# Minibinder variants against the IS66 accessory protein TnpB

The target is the IS66 family insertion sequence element accessory protein TnpB from Piscirickettsia.

Target sequence: MNFPSSIKIHLATTHCDMRKSIDGLAWEVQSRFDMDVLDGAVFVFYNRNKDKLKYIYYDGTGFCLFYKRLAKGRFKIPPLKNDCYQMSEAQLRLLLEGVEWSKIKPNRKQNTVKCFE

Starting binder sequence: SWAEVIDYLFTSEKPDEVLMKHADYLMDEIKSAEALIEAAKRYGISYKEEKLPNETIVYLAKNGVRLAFVFDKEGKLTEIRMYSA

The predicted pose of the binder on its target:
């Protein structure tokens, strides 16, 4: 997956129905993040059982869609208290591998938007 | 069939909607990279197979739609990616 290096990545803090269309996910983006899916950030959603994950990204000409289902285990979603969590690209890569990611910090600061107390 | 869903995805005006509606069905029903390549051949979809130590990736392309299907070491489909044109 190839994102611009400064792209923002937002993880939904509650599960989502994975059958939603792009229009349905755009409504989820607006309602959960107070953002527009067309602004070019990455928006990450997962199902109740945490074995399925989607993210969407609008690159200015179309949507890039990623769908992954784990063969074993579940995505590691830590307890999140805010409306969203802003992830680093490194954290997203670890999440996608099905490993613990929230305690791992590269030698750089994370950006956070409305996701921490 | 899942092969017909693949054909429809590459001929649809809204391939992202087709993928999102049918992703779980495709993940359940596509049993091998070989079967996917056979379907691509049947429907005239360009394909390329990349065999890596721990996975096989089948790339499909037609009508400006590009997909990648990722199979694990056991041959099970684990990821579907769609790229903008």
């Amino acid at each position: 997956m190839n994102f611009p290096s400064s792209i923002k990545i937002h993880l939904a803090t509650t599960h989502c129905d994975m059958r939603k269309s792009i229009d349905g996910l755009a409504w989820e983006v607006q309602s959960r993040f107070d953002m527009d899916v067309l602004d070019g950030a990455v928006f990450v959603f997962y199902n109740r059982n945490k074995d399925k994950l989607k993210y969407i990204y609008y690159d200015g000409t179309g949507f890039c869609l990623f769908y992954k289902r784990l063969a074993k285990g579940r995505f590691k979603i830590p307890p999140l208290k805010n409306d969203c969590y802003q992830m680093s690209e490194a954290q997203l890569r670890l999440l996608l591998e099905g490993v613990e990611w929230s305690k791992i910090k590269p030698n750089r600061k994370q950006n956070t938007v409305k996701c921490f107390e | 069939s899942w092969a017909e869903v693949i054909d429809y995805l590459f001929t649809s005006e809204k391939p992202d909607e087709v993928l999102m509606k049918h992703a779980d069905y495709l993940m359940d029903e596509i049993k091998s990279a070989e079967a996917l390549i056979e379907a691509a051949k049947r429907y005239g979809i360009s394909y390329k197979e990349e065999k890596l130590p721990n996975e096989t990736i089948v790339y499909l392309a037609k009508n400006g739609v590009r997909l990648a299907f990722v199979f694990d070491k056991e041959g099970k489909l684990t990821e579907i990616r769609m790229y903008s044109a």

All structures and outcomes here are computed rather than measured, so they are plausible predictions that remain untested.

## Strand 4 and the binder's C-terminus

The first trial applies Asp72→Pro + Arg81→Pro to the starting design, and predicted binding is reduced. Binder Asp72 lies in a loop with no lasting target contact, while Arg81, in strand 4, rests against target Phe66. Its neighbours Ile80 and Met82 form backbone hydrogen bonds with target Tyr67 and Leu65, pairing the two strands. The variant cannot be placed reliably on the target. Proline probably distorts the pairing strand, although the loop mutation may contribute. The starting design remains the parent, the best design so far, on which the next trial builds.

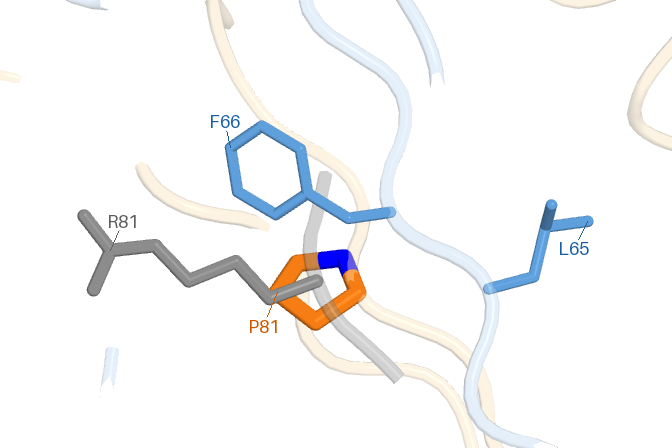
Arg81→Pro near target Leu65 and Phe66, with the old side chain in gray, the new one in orange and target residues in blue. Dashes in these pictures mark polar contacts in a single prediction; the description keeps to bonds found in a majority of the models.

With Tyr83→Lys + Ala85→Gln, predicted binding is greatly improved. Binder Tyr83 only grazes target Phe63, whereas Lys83 forms a salt bridge with target Asp59, hydrogen-bonds to Thr61 and lies against Gly62 and Cys64. At the binder's terminus, Gln85 brushes target Thr61, where alanine made no stable contact. Engaging this acidic, polar loop is a plausible source of the gain, but the trial does not separate the two mutations. Both pass into the new parent.

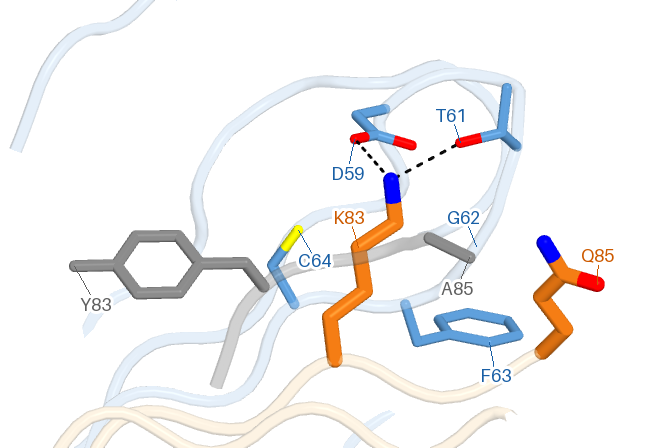
Tyr83→Lys + Ala85→Gln beside target Asp59, Thr61, Gly62, Phe63 and Cys64.

Arg81→Leu, made alone, is predicted to be deleterious. Leucine keeps the contact with target Phe66 and adds target Lys114 and Phe116, while binder Glu55 gains a salt bridge to that lysine. A hydrophobic side chain looks reasonable among aromatic rings, and these contacts do not explain the loss. The parent keeps Arg81.

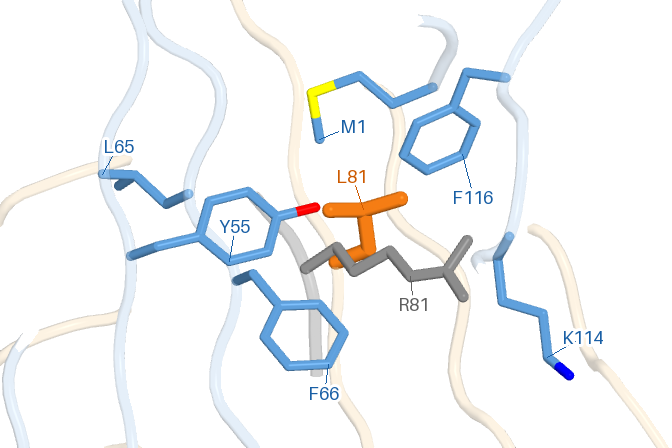
Arg81→Leu among target residues including Leu65, Phe66, Lys114 and Phe116.

Met82→Gln + Lys83→His sharply reduces predicted binding. In the parent, binder Met82 meets target Leu65 through both its backbone and side-chain packing, and Lys83 pairs with target Asp59. No dependable arrangement of the complex emerges for the variant, which is dropped. Glutamine puts a polar amide beside a hydrophobic residue, and histidine is shorter than lysine and mostly uncharged, so either could be responsible.

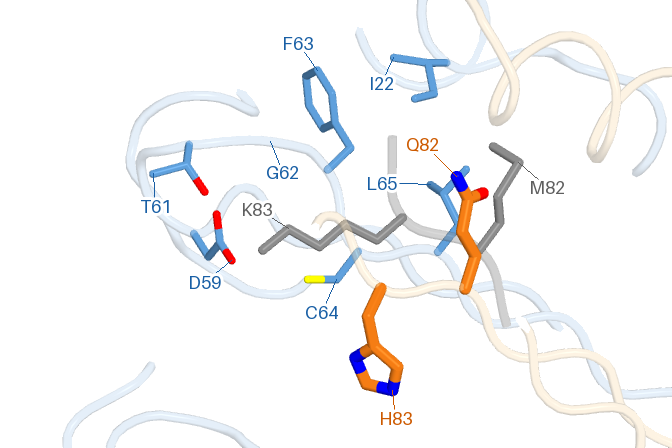
Met82→Gln + Lys83→His with target Ile22, Asp59 and the stretch from Thr61 to Leu65.

## Charged positions on helix 2 and strand 4

Asp24→Gly + Gln85→Val is predicted to be strongly deleterious. From helix 2, binder Asp24 forms salt bridges with target Lys52 and Arg69 and a hydrogen bond with Tyr67, whereas binder Gln85 only skims target Thr61. The variant's position on the target is uncertain. Glycine removes the carboxylate and tends to destabilize helices, making it the likelier cause, though it is not tested alone. Neither mutation is kept.

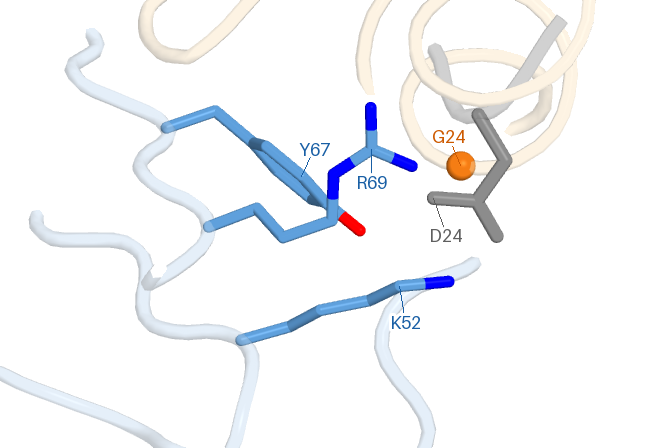
Asp24→Gly facing target Lys52, Tyr67 and Arg69.

After Lys76→Val + Lys83→Ile, predicted binding is reduced. Binder loop residue 76 loses its contact with target Ala71, and Ile83 retains none of lysine's interactions around target Asp59 and Thr61, whose side chains it cannot hydrogen-bond. Helix 2 gains packing against target Ile22 and Leu25, but binder Asp16 loses a hydrogen bond to the target Ile22 backbone, and binder Asp24 loses its bridge to target Arg69. The added packing apparently does not offset these losses, and the parent stands.

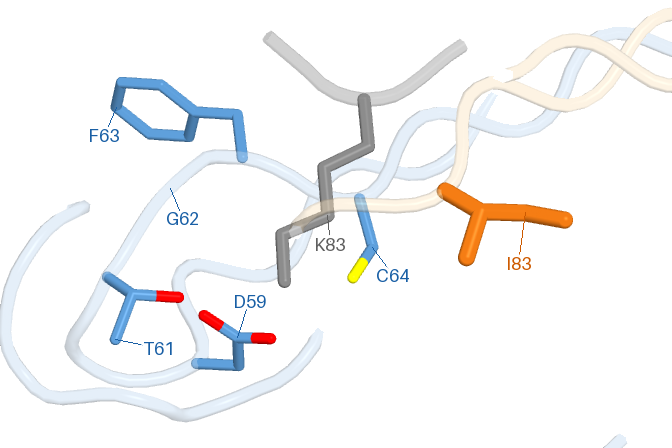
Lys83→Ile next to target Asp59 and Thr61 through Cys64.

The next trial combines Asp24→Ser + Arg81→Leu, and predicted binding is greatly reduced. The binder no longer has a well-defined placement. Serine is too short and lacks the charge to replace aspartate between target Lys52 and Arg69. Since Leu81, beside target Phe66, costs less by itself, the loss of Asp24 probably adds to the damage. The pair is set aside.

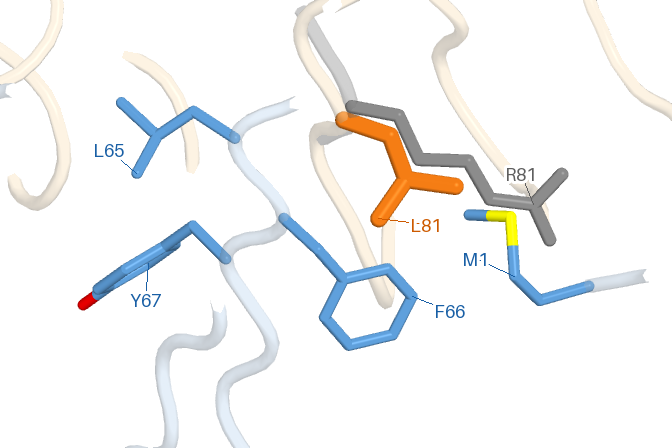
Arg81→Leu, with the variant laid onto the earlier design's pose, near target Met1, Leu65, Phe66 and Tyr67.

For Asp24→Glu + Asp28→Tyr, the predicted effect is strongly deleterious. Both binder aspartates form salt bridges with target Arg69 in the parent, and the variant yields no trustworthy complex. Glutamate keeps the charge but moves it outward, while tyrosine replaces a charge with a bulky ring. This basic patch may need precise reach, both acids, or both features together. The aspartates stay.

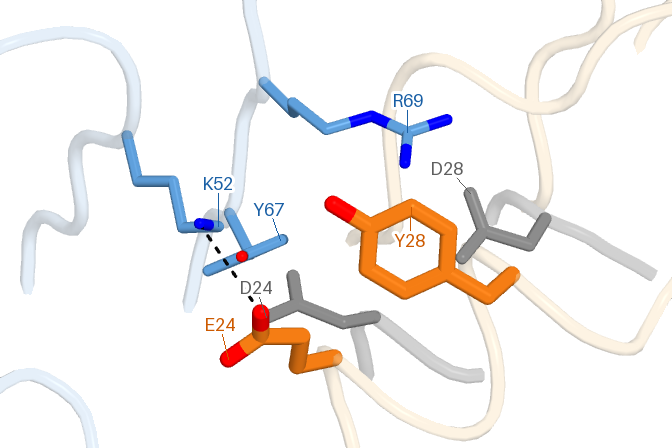
Asp24→Glu + Asp28→Tyr opposite target Lys52, Tyr67 and Arg69.

## The helix 2 face and the end of strand 4

Glu17→Gln + Met20→Tyr leaves predicted binding much reduced. Binder Gln17 sits more fully against target Ser21 than glutamate does. Binder Met20 contacts target Arg19 and Lys54, whereas Tyr20 contacts Ile22, Leu25, Lys54 and Leu65 of the target. Meanwhile, the bridge from binder Asp24 to target Arg69 disappears. The rigid ring may shift the helix at the expense of that bridge, though its effect is not isolated. The parent is retained.

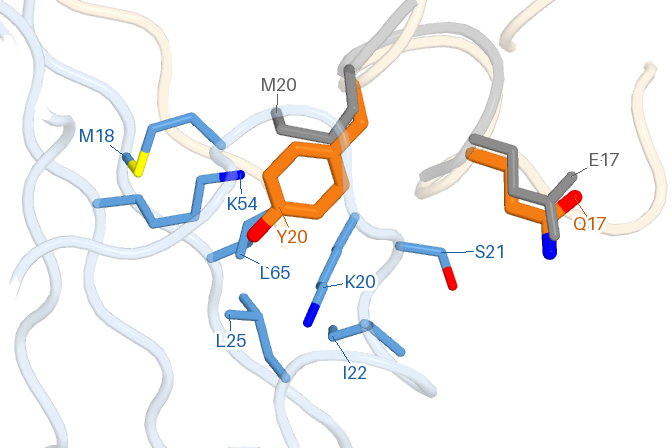
Glu17→Gln + Met20→Tyr with target residues including Ser21, Ile22, Leu25, Lys54 and Leu65.

The single mutation Met27→Arg is predicted to be highly deleterious. Binder Met27 lies against target Tyr67 and Arg69, and with arginine there the binding arrangement becomes unreliable. A positive charge probably repels target Arg69 and may compete for the binder's nearby aspartates. Methionine, which offers flexible packing without charge, is kept.

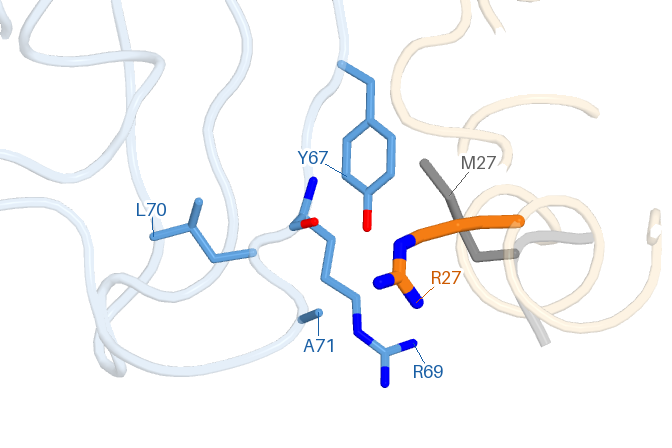
Met27→Arg beside target Tyr67, Arg69, Leu70 and Ala71.

Ala23→Ile + Ser84→Ile greatly improves predicted binding. The contact partners stay the same: binder residue 23 touches target Tyr67, and residue 84 makes a backbone hydrogen bond with target Phe63. The contacts alone therefore do not explain the gain. Isoleucine may cover the tyrosine ring better than alanine, and its branched side chain may stabilize the end of strand 4. Neither mutation can take sole credit, and both enter the parent.

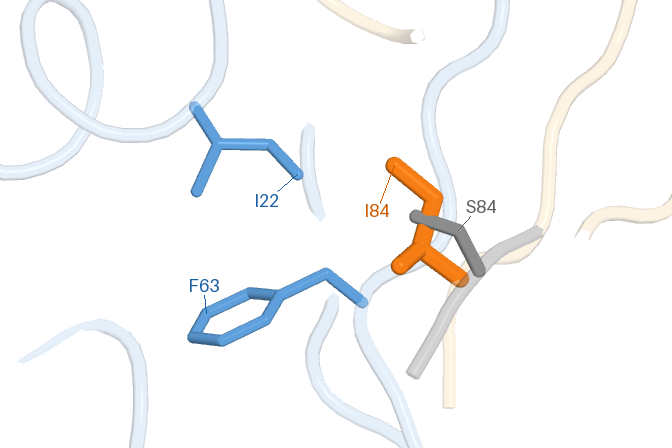
Ser84→Ile near target Ile22 and Phe63.

With Met20→His + Ile84→Thr, predicted binding is sharply reduced. Binder Met20 now packs against target Arg19, Ser21, Lys54 and Leu65. Histidine gives up Leu65 and hydrogen-bonds to target Lys54 and the backbone of Lys20 and Ser21, while binder Asp16 loses its hold on target Ser21. Binder Thr84 preserves the backbone bond to target Phe63. Both mutations add polarity, and the new hydrogen bonds may not repay the cost of shedding water and losing packing. Neither is carried forward.

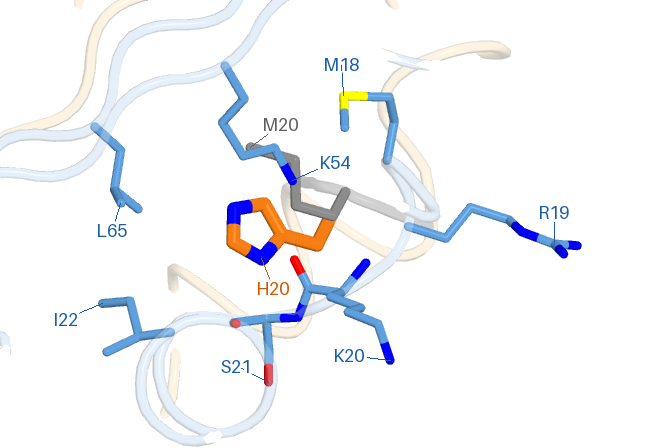
Met20→His alongside target Met18 through Ile22, Lys54 and Leu65.

## Side chains along the paired strands

Glu17→Asp + Arg81→Asp is predicted to be deleterious. Binder Glu17 sits near the like charge of target Asp23, and the shorter Asp17 instead hydrogen-bonds to target Ser21. Binder Asp81 still touches target Phe66, but binder Glu79 loses its salt bridge to target Lys68, and Met82 stops packing against target Leu65. Aspartate is a poor strand former, so position 81 may unsettle its neighbours, although the paired mutation leaves this uncertain. The parent does not change.

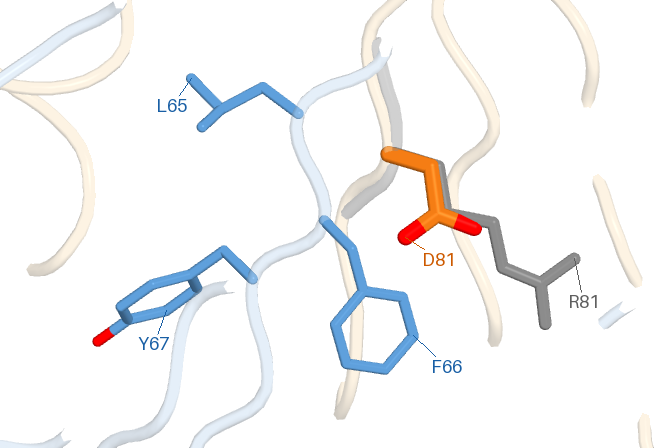
Arg81→Asp across from target Leu65, Phe66 and Tyr67.

Glu79→Phe reduces predicted binding. The ring contacts target Phe66 and Lys68, as glutamate does, but cannot form the salt bridge with the lysine. Binder Thr78 also loses its backbone hydrogen bond to target Arg69, while binder Ile84 gains contact with target Ile22. The charge pair seems to help secure this end of the strand, and Glu79 stays.

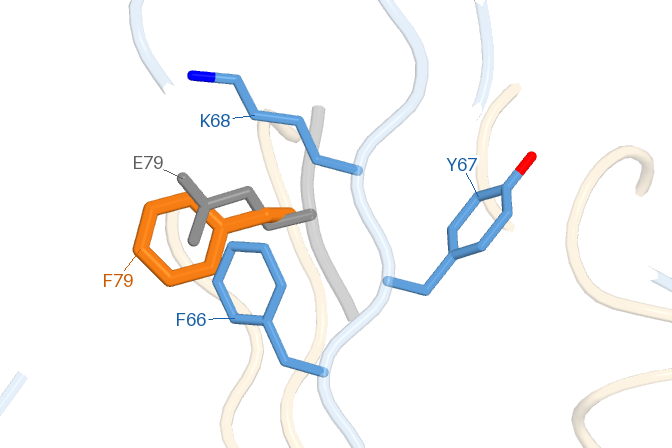
Glu79→Phe against target Phe66, Tyr67 and Lys68.

Met82→Gln + Lys83→His, now made on the parent carrying Ile23 and Ile84, is predicted to be strongly deleterious. This time the contacts can be read. Binder Gln82 keeps the backbone bond to target Leu65 but loses the packing. Binder His83 retains target Cys64, trades the salt bridge with target Asp59 for a hydrogen bond, and no longer reaches Thr61 or Gly62. Backbone pairing alone appears insufficient, and the variant is discarded.

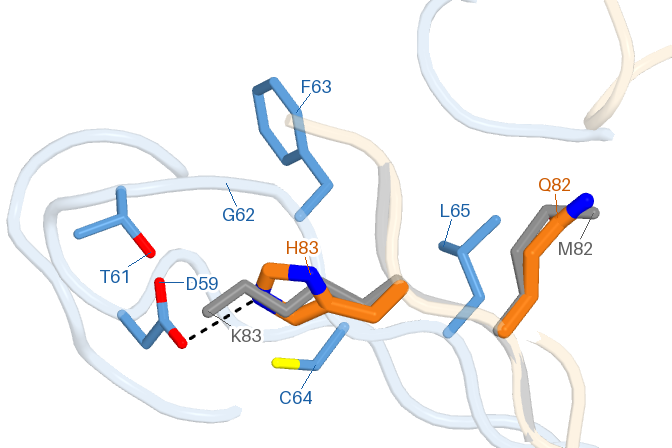
Met82→Gln + Lys83→His beside target Asp59 and Thr61 through Leu65.

When Lys83→Tyr is made alone, predicted binding is improved. Tyrosine gives up the salt bridge and the bond to target Thr61, but hydrogen-bonds to target Asp59 and the Gly62 backbone. It also packs against both of those residues and target Phe63, Cys64 and Phe116. Binder Tyr59 and Arg66 gain contact with target Phe116, and Tyr59 also meets target Glu117. This broader packing probably outweighs the lost charge pair, and Tyr83 joins the parent. Because this restores the starting residue, the earlier gain from Tyr83→Lys + Ala85→Gln may owe something to Gln85, or tyrosine may fit well only after the intervening mutations.

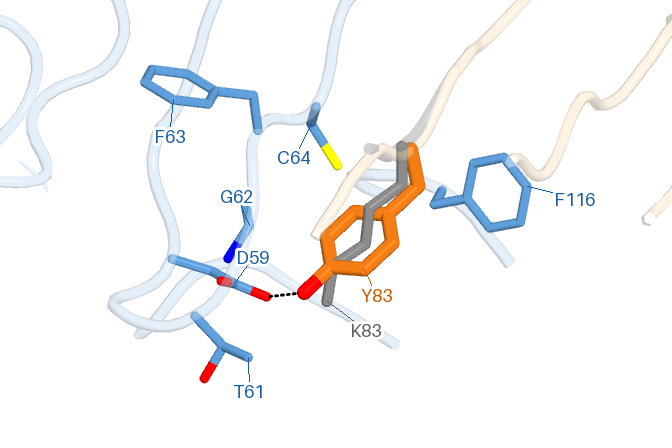
Lys83→Tyr among target Asp59, Thr61 through Cys64, and Phe116.

## Helix 2 at target Tyr67

Ile23→Tyr is predicted to be highly deleterious. Binder Ile23 rests on target Tyr67, which also contacts binder Asp24 and Met27, and the variant has no convincing placement on the target. Alanine and isoleucine are both accommodated here, so a long aromatic side chain probably overfills the space. Ile23 is retained.

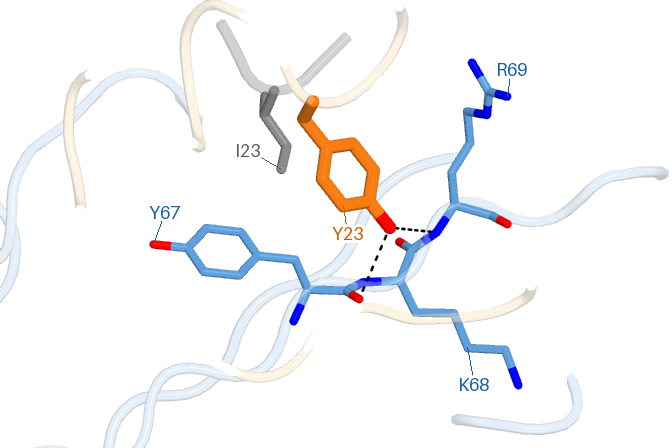
Ile23→Tyr next to target Tyr67, Lys68 and Arg69.

## The interface as a whole

The best design of the series differs from the start by Ala23→Ile + Ser84→Ile + Ala85→Gln. Its predicted binding is greatly improved, and its interface is modelled with confidence.

Final binder sequence: SWAEVIDYLFTSEKPDEVLMKHIDYLMDEIKSAEALIEAAKRYGISYKEEKLPNETIVYLAKNGVRLAFVFDKEGKLTEIRMYIQ

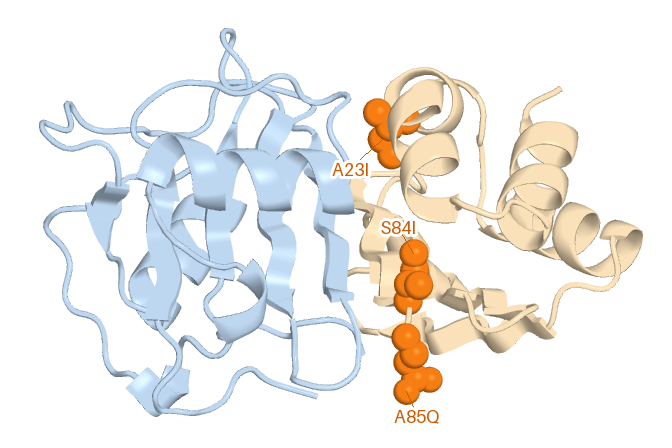
The final complex, with the target in pale blue, the binder in pale orange and side chains that differ from the start as orange spheres.

The predictions favor a binder strand whose residues 78, 80, 82 and 84 pair through the backbone with target Arg69, Tyr67, Leu65 and Phe63. Along it, they favor Glu79 opposite target Lys68, Arg81 against target Phe66 and Phe116, and nonpolar Met82. Position 83 does best with a long side chain that both packs and bonds to target Asp59, with tyrosine ahead of lysine in the final setting. Binder Ile84 and Gln85, like Ile23, enter only as members of beneficial pairs.

On helix 2, the predictions favor Asp24 and Asp28 facing the target's basic patch at Lys52 and Arg69, flexible methionines at 20 and 27, and a medium-sized aliphatic residue at 23. Binder Asp16 also holds target Ser21 and Ile22, though it is never varied.

Single mutations argue against arginine at binder position 27, tyrosine at 23, phenylalanine at 79 and leucine at 81. Paired mutations suggest, less firmly, avoiding proline or aspartate at 81, rings at 20, a polar residue at 82 and replacements for Asp24. Extra packing is a poor guide by itself, since several variants gain it while their predicted binding is reduced.